Interviewer: The target is a protein-tyrosine-phosphatase from Chloroflexota: MAQRPIRVLFVCTGNICRSPMAEAILRHKVAQLGLDGVIEVDSAGTDSWHVGERPHRGTIRELQRRGVPVPDHRARALTADDLRTFDYILTMDLDNLNAVRSLVRRTGANIEPRPILEFLDDPNAPMEVPDPYYERNFDEVYDLLDKAIDGFLETLIRTHRLTPRRS

The starting nanobody, numbered sequentially along its chain, is: QVKLQESGGGLVQPGESLTLSCAVSVRLSDFTSLGWYRQAPGKQREMVASIFSGGRAEYLDSVKGRFTVSRDNTKNTVKLQMNSLKPEDTAIYYCNANTLAPGGAVGYWGQGTQVTVSS

Designer: Every structure and every effect on binding here is computed rather than measured, reflecting how a structure prediction model judges the interface.

Interviewer: What does L100G do in the binder's CDR3?

Designer: It scores far below the starting design, which stays as the reference. The leucine rests against target T46, L78, A99 and L103, with a backbone hydrogen bond to target R106. The variant cannot be placed reliably, perhaps because glycine both removes the side chain and loosens the loop.

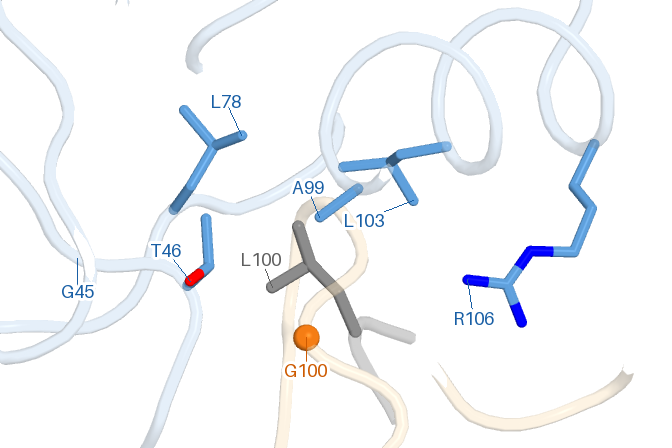
L100G laid onto the earlier pose near target T46, L78, A99, L103 and R106, with the old side chain gray, the new residue orange and target residues blue. Only one of the repeated predictions is pictured each time, with dashes for its possible hydrogen bonds; the text counts only contacts that most of the models share.

Interviewer: And G104R, in the same loop?

Designer: That is a large predicted loss. The glycine only grazes target A77, L78 and T79, and arginine leaves no dependable pose. The loop may pass too close to the target there to admit a long side chain.

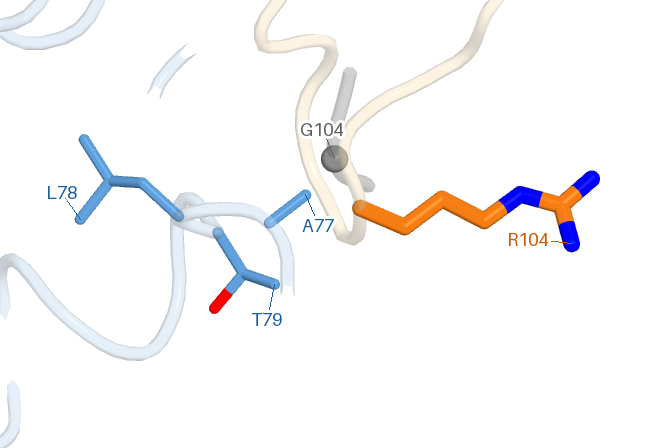
G104R beside target A77, L78 and T79.

Interviewer: How does L100F compare?

Designer: It ranks far worse than the reference, and its placement is uncertain. A rigid aromatic ring is probably too bulky for the space leucine occupies between target T46, L78, A99 and L103.

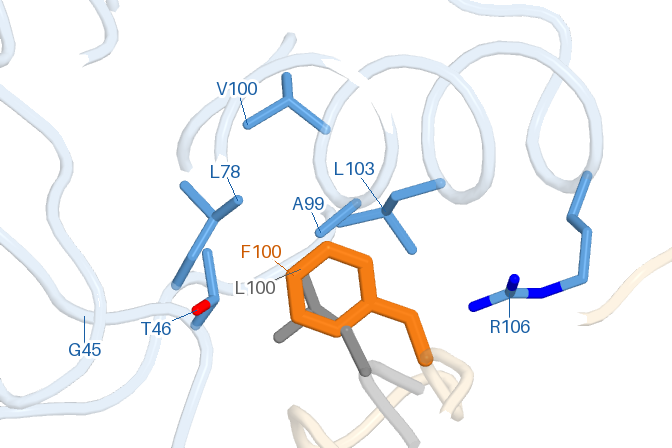
L100F among target T46, L78, A99, L103 and R106.

Interviewer: What about G54S, in CDR2?

Designer: It scores above the reference and takes its place. Glycine hardly reaches target D95, whereas serine hydrogen-bonds to it through both backbone and side chain. Binder S53 gains a bond to D95 too, suggesting that a compact cluster of donors suits this carboxylate.

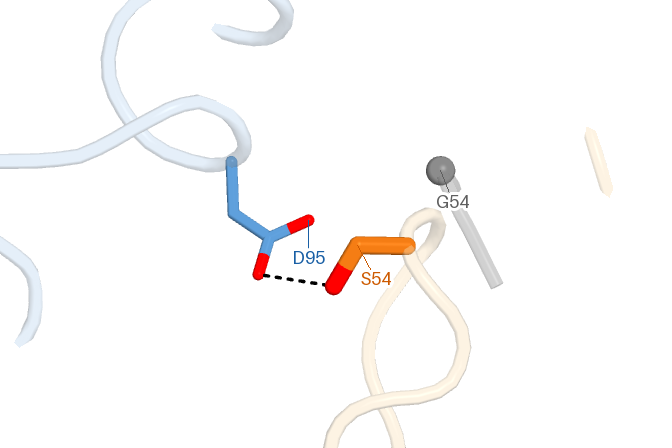
G54S next to target D95.

Interviewer: What happens with S54P?

Designer: It ranks far worse, with no trustworthy pose. Proline has neither serine's hydroxyl nor a backbone NH to offer target D95, and its ring may also distort the loop.

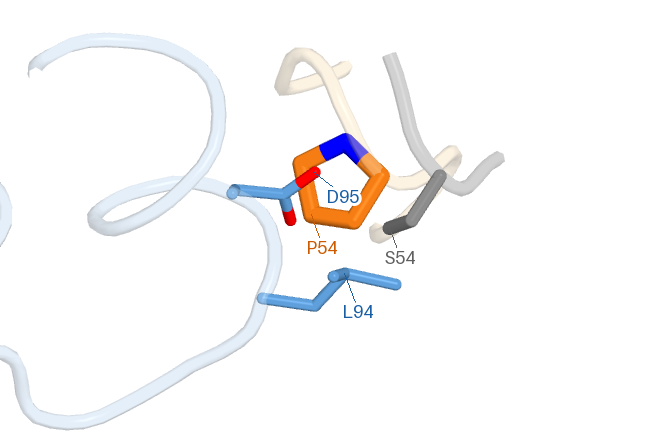
S54P laid onto the earlier pose, with target L94 and D95.

Interviewer: And F52Y, also in CDR2?

Designer: It scores about level, so phenylalanine stays. That ring lies against target T13 and D95, while tyrosine keeps only the D95 contact. The added hydroxyl appears to bring nothing useful.

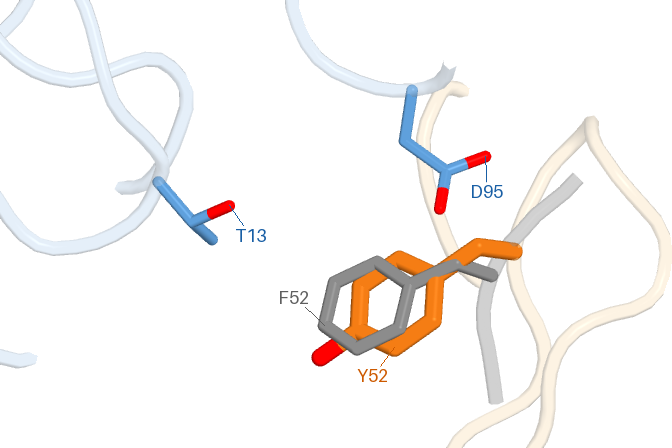
F52Y with target T13 and D95.

Interviewer: Back in CDR3, what does A105G do?

Designer: It gives a predicted loss. Alanine sits against target D47 and S48, but glycine only brushes target S48, A77 and L78. The methyl group seems to supply a close fit, and a new contact between binder W109 and target W49 does not make up for it.

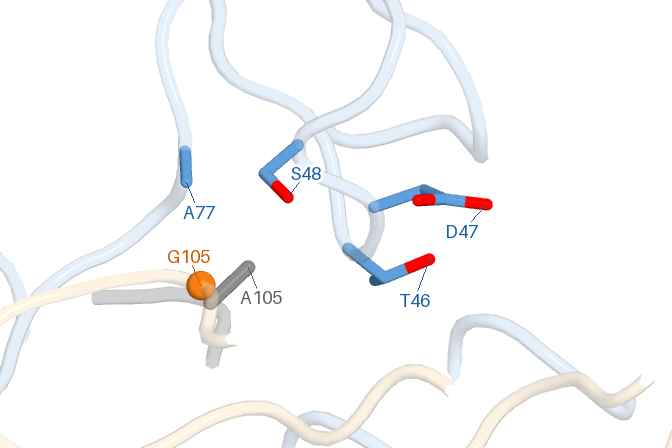
A105G near target T46, D47, S48 and A77.

Interviewer: How does T99R fare in that loop?

Designer: It ranks better and is carried forward with G54S. The local contact doesn't explain why: threonine scarcely meets target R106, and arginine puts a like charge near it.

The benefit may come from shifts elsewhere. Binder D30 gains a salt bridge to target R105 and a backbone hydrogen bond to target S102, and binder E58 no longer sits near the similarly charged target D131. Against that, binder R27 approaches target R105, binder R56 loses its bridge to target D93, and binder E58 leaves target Y134.

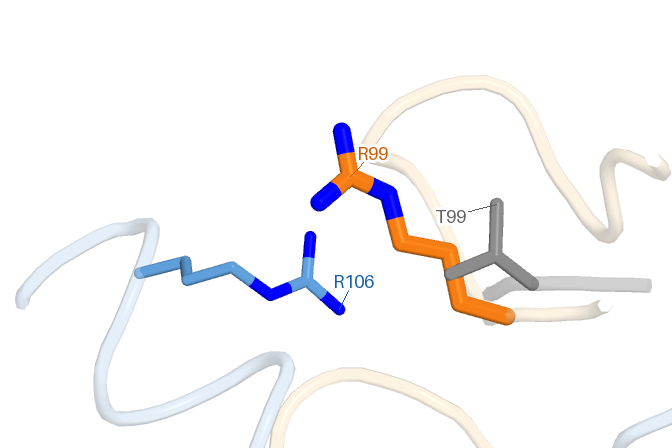
T99R alongside target R106.

Interviewer: What about S54N?

Designer: It scores far below the reference. Serine now touches target L94 as well as bonding to target D95, while asparagine yields no reliable pose. Its amide can donate hydrogen bonds, so the difficulty may be size or geometry.

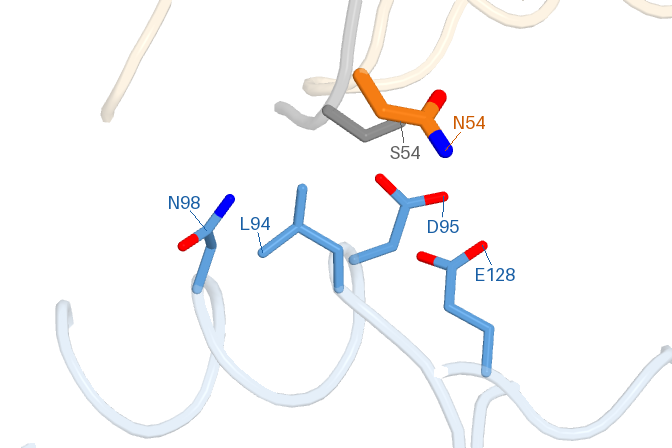
S54N with target L94, D95, N98 and E128.

Interviewer: And R27Y, in CDR1?

Designer: The ranking is essentially unchanged, and arginine stays. Tyrosine removes the like-charge pairing with target R105 but finds no lasting contact of its own. Packing also disappears between binder F52 and target D95, and between binder S54 and target L94. These effects may cancel, or each may be minor.

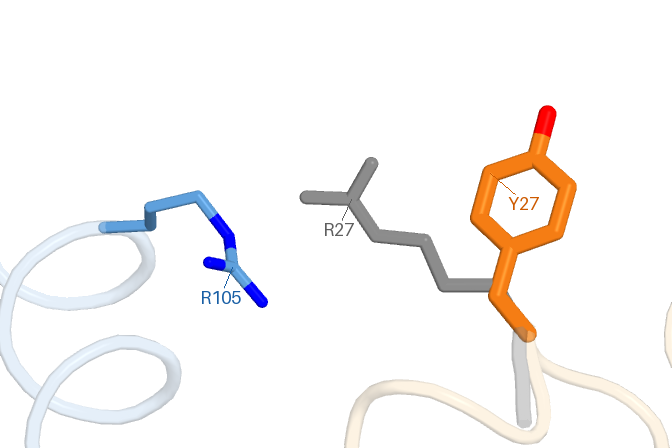
R27Y near target R105.

Interviewer: What does A105R give?

Designer: A large predicted loss, with no settled pose. Arginine might seem a natural partner for target D47, but alanine already lies directly against target D47 and S48. With glycine also ranking worse, the site seems to suit something about the size of a methyl group.

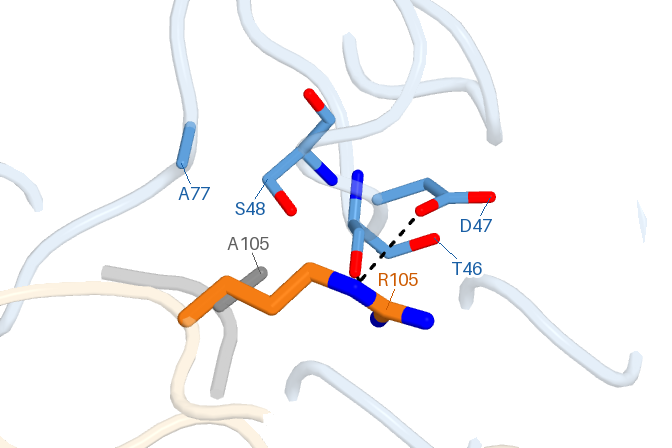
A105R beside target T46, D47, S48 and A77.

Interviewer: How about L100W?

Designer: It ranks far worse and cannot be positioned with confidence. As with phenylalanine, the likely reason is crowding where leucine meets target T46, L78, A99 and L103.

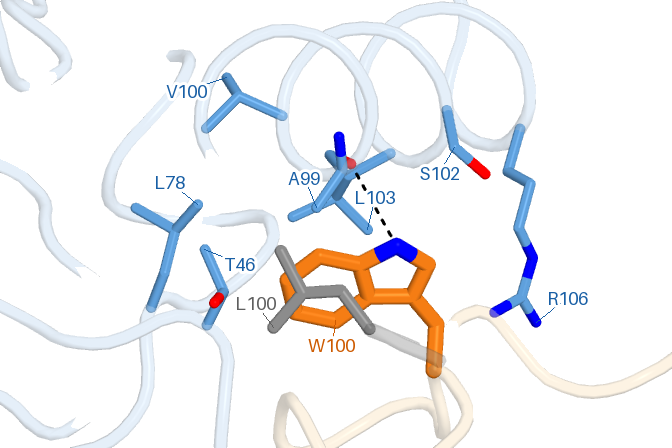
L100W among target T46, L78, A99, L103 and R106.

Interviewer: Where does S54I land?

Designer: Far below the reference. Isoleucine touches target L94 and D95 and keeps the backbone hydrogen bond, but its side chain cannot bond to the carboxylate. Binder D30 and S53 also lose their packing against target R106 and N98, respectively. Nonpolar bulk looks like a poor substitute for the hydroxyl.

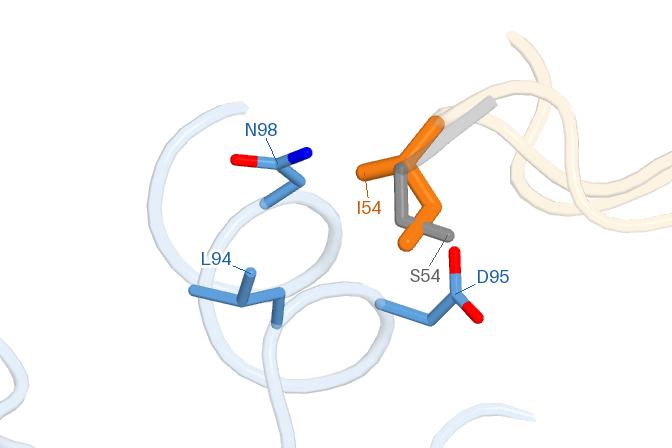
S54I with target L94, D95 and N98.

Interviewer: And S54E?

Designer: This variant also shows a large predicted loss. Glutamate lies against target L94 and D95, retains the backbone bond and adds a hydrogen bond to target N98. However, it gives up the side-chain bond to D95 and brings a negative charge that probably repels it. Binder D30 also loses its contacts with target S102, R105 and R106.

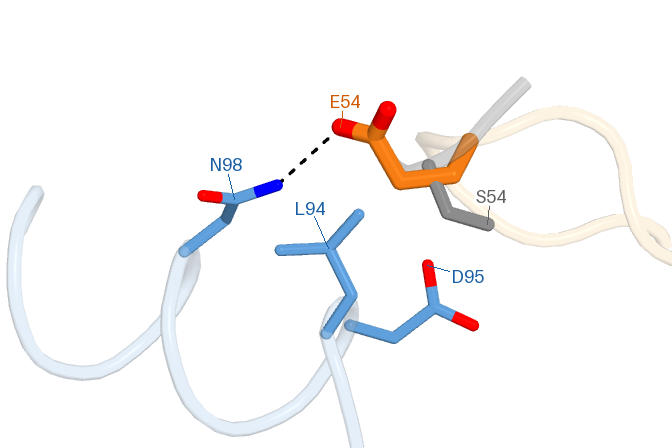
S54E with target L94, D95 and N98.

Interviewer: What does D30P do in CDR1?

Designer: It ranks worse. Aspartate has a backbone hydrogen bond to target S102, a salt bridge to target R105 and packing against target R106, and proline maintains none of them. Binder S53 also lets go of target N98. These losses apparently outweigh the return of contacts from binder M47 to target Y134 and from binder R56 to target D93.

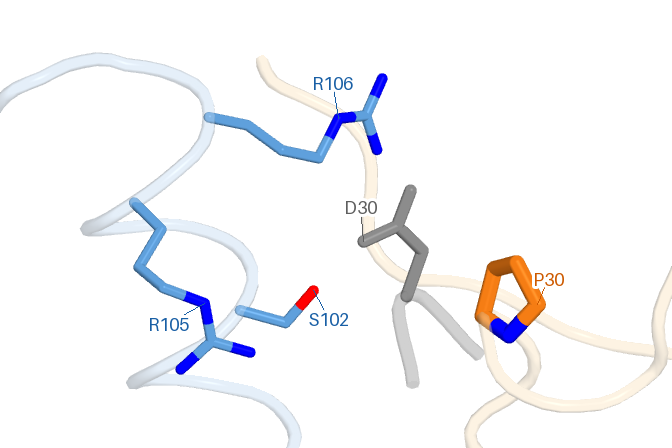
D30P near target S102, R105 and R106.

Interviewer: How does A101E compare, in CDR3?

Designer: It is a predicted gain and becomes the reference. Alanine only skims target L78, L103 and R106, whereas glutamate forms a salt bridge with R106. An acid plausibly helps here because binder R99 is also near that target arginine. Meanwhile, binder D30 trades its backbone bond to target S102 for a side-chain one and stops leaning on target R106.

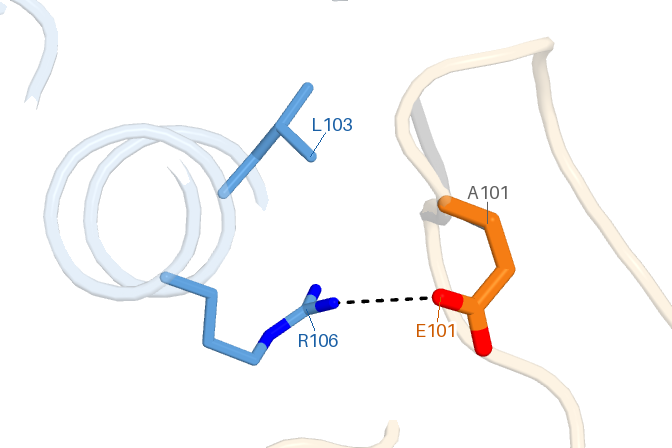
A101E beside target L103 and R106.

Interviewer: What happens with L100A?

Designer: It scores about the same as the reference, so leucine is retained. Alanine loses the packing against target T46, L78, A99 and L103 but keeps the backbone hydrogen bond to target R106. Backbone shape may therefore matter more than filling the space. Glycine was assessed in the starting design, though, so the intervening changes could also be cushioning the loss.

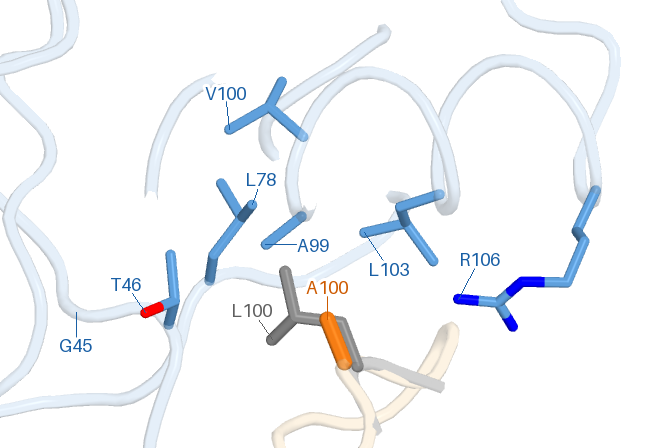
L100A among target T46, L78, A99, L103 and R106.

Interviewer: And S54H?

Designer: It scores below the reference. Histidine keeps both hydrogen bonds to target D95, but rests against that residue instead of target L94. Binder S53 loses its hydrogen bond to target N98, and binder R56 its salt bridge to target D95. The ring seems to satisfy the aspartate at its neighbours' expense.

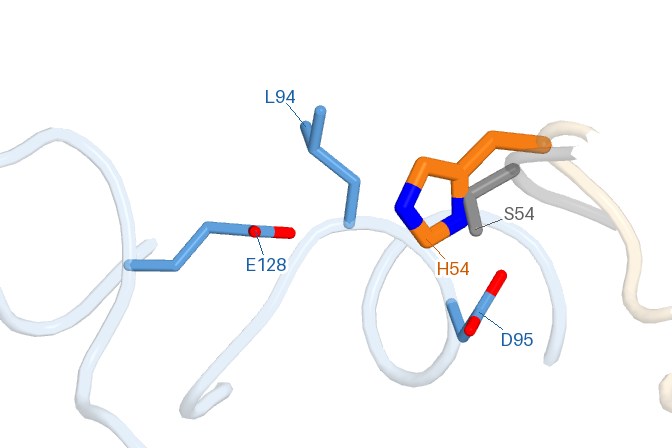
S54H with target L94, D95 and E128.

Interviewer: Which design ranks best overall?

Designer: The one carrying G54S/T99R/A101E, which scores far above the start and has a confidently predicted interface: QVKLQESGGGLVQPGESLTLSCAVSVRLSDFTSLGWYRQAPGKQREMVASIFSSGRAEYLDSVKGRFTVSRDNTKNTVKLQMNSLKPEDTAIYYCNANRLEPGGAVGYWGQGTQVTVSS

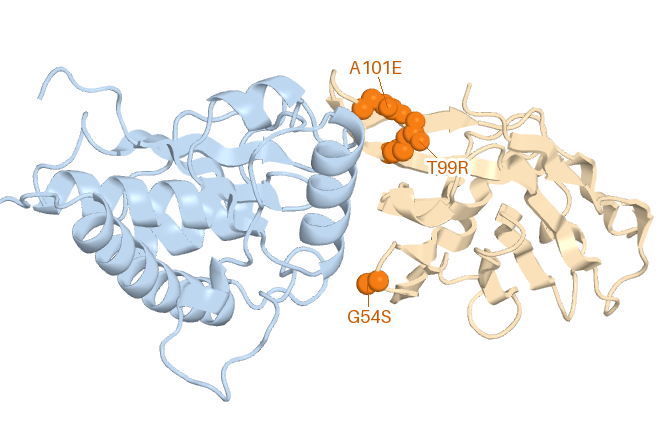
The final complex, with the target pale blue, the binder pale orange and the G54S/T99R/A101E side chains as orange spheres.

Interviewer: What does this target want from a binder?

Designer: The predictions favor small hydrogen-bond donors around target D95. Binder S53 and S54 provide them, supported by packing from F52 and a salt bridge from R56. At binder position 54, serine outranks glycine and every larger residue tried, polar or not.

They also favor acids facing the target's basic helix, with binder D30 paired to target R105 and binder E101 to target R106. Arginine ranks above threonine at binder position 99, though its effect may be indirect.

CDR3 appears to need a close backbone fit, with hydrogen bonds from binder L100 to target R106 and from binder P102, which was never varied, to target A80. The preferred binder residues are leucine at 100, where alanine does about as well in the final background, glycine over arginine at 104, and alanine at 105. The changes to avoid are aromatics at 100, arginine at 104 or 105, glycine at 100 or 105, and proline at 30 or 54, where the backbone takes part in the modelled hydrogen bonding.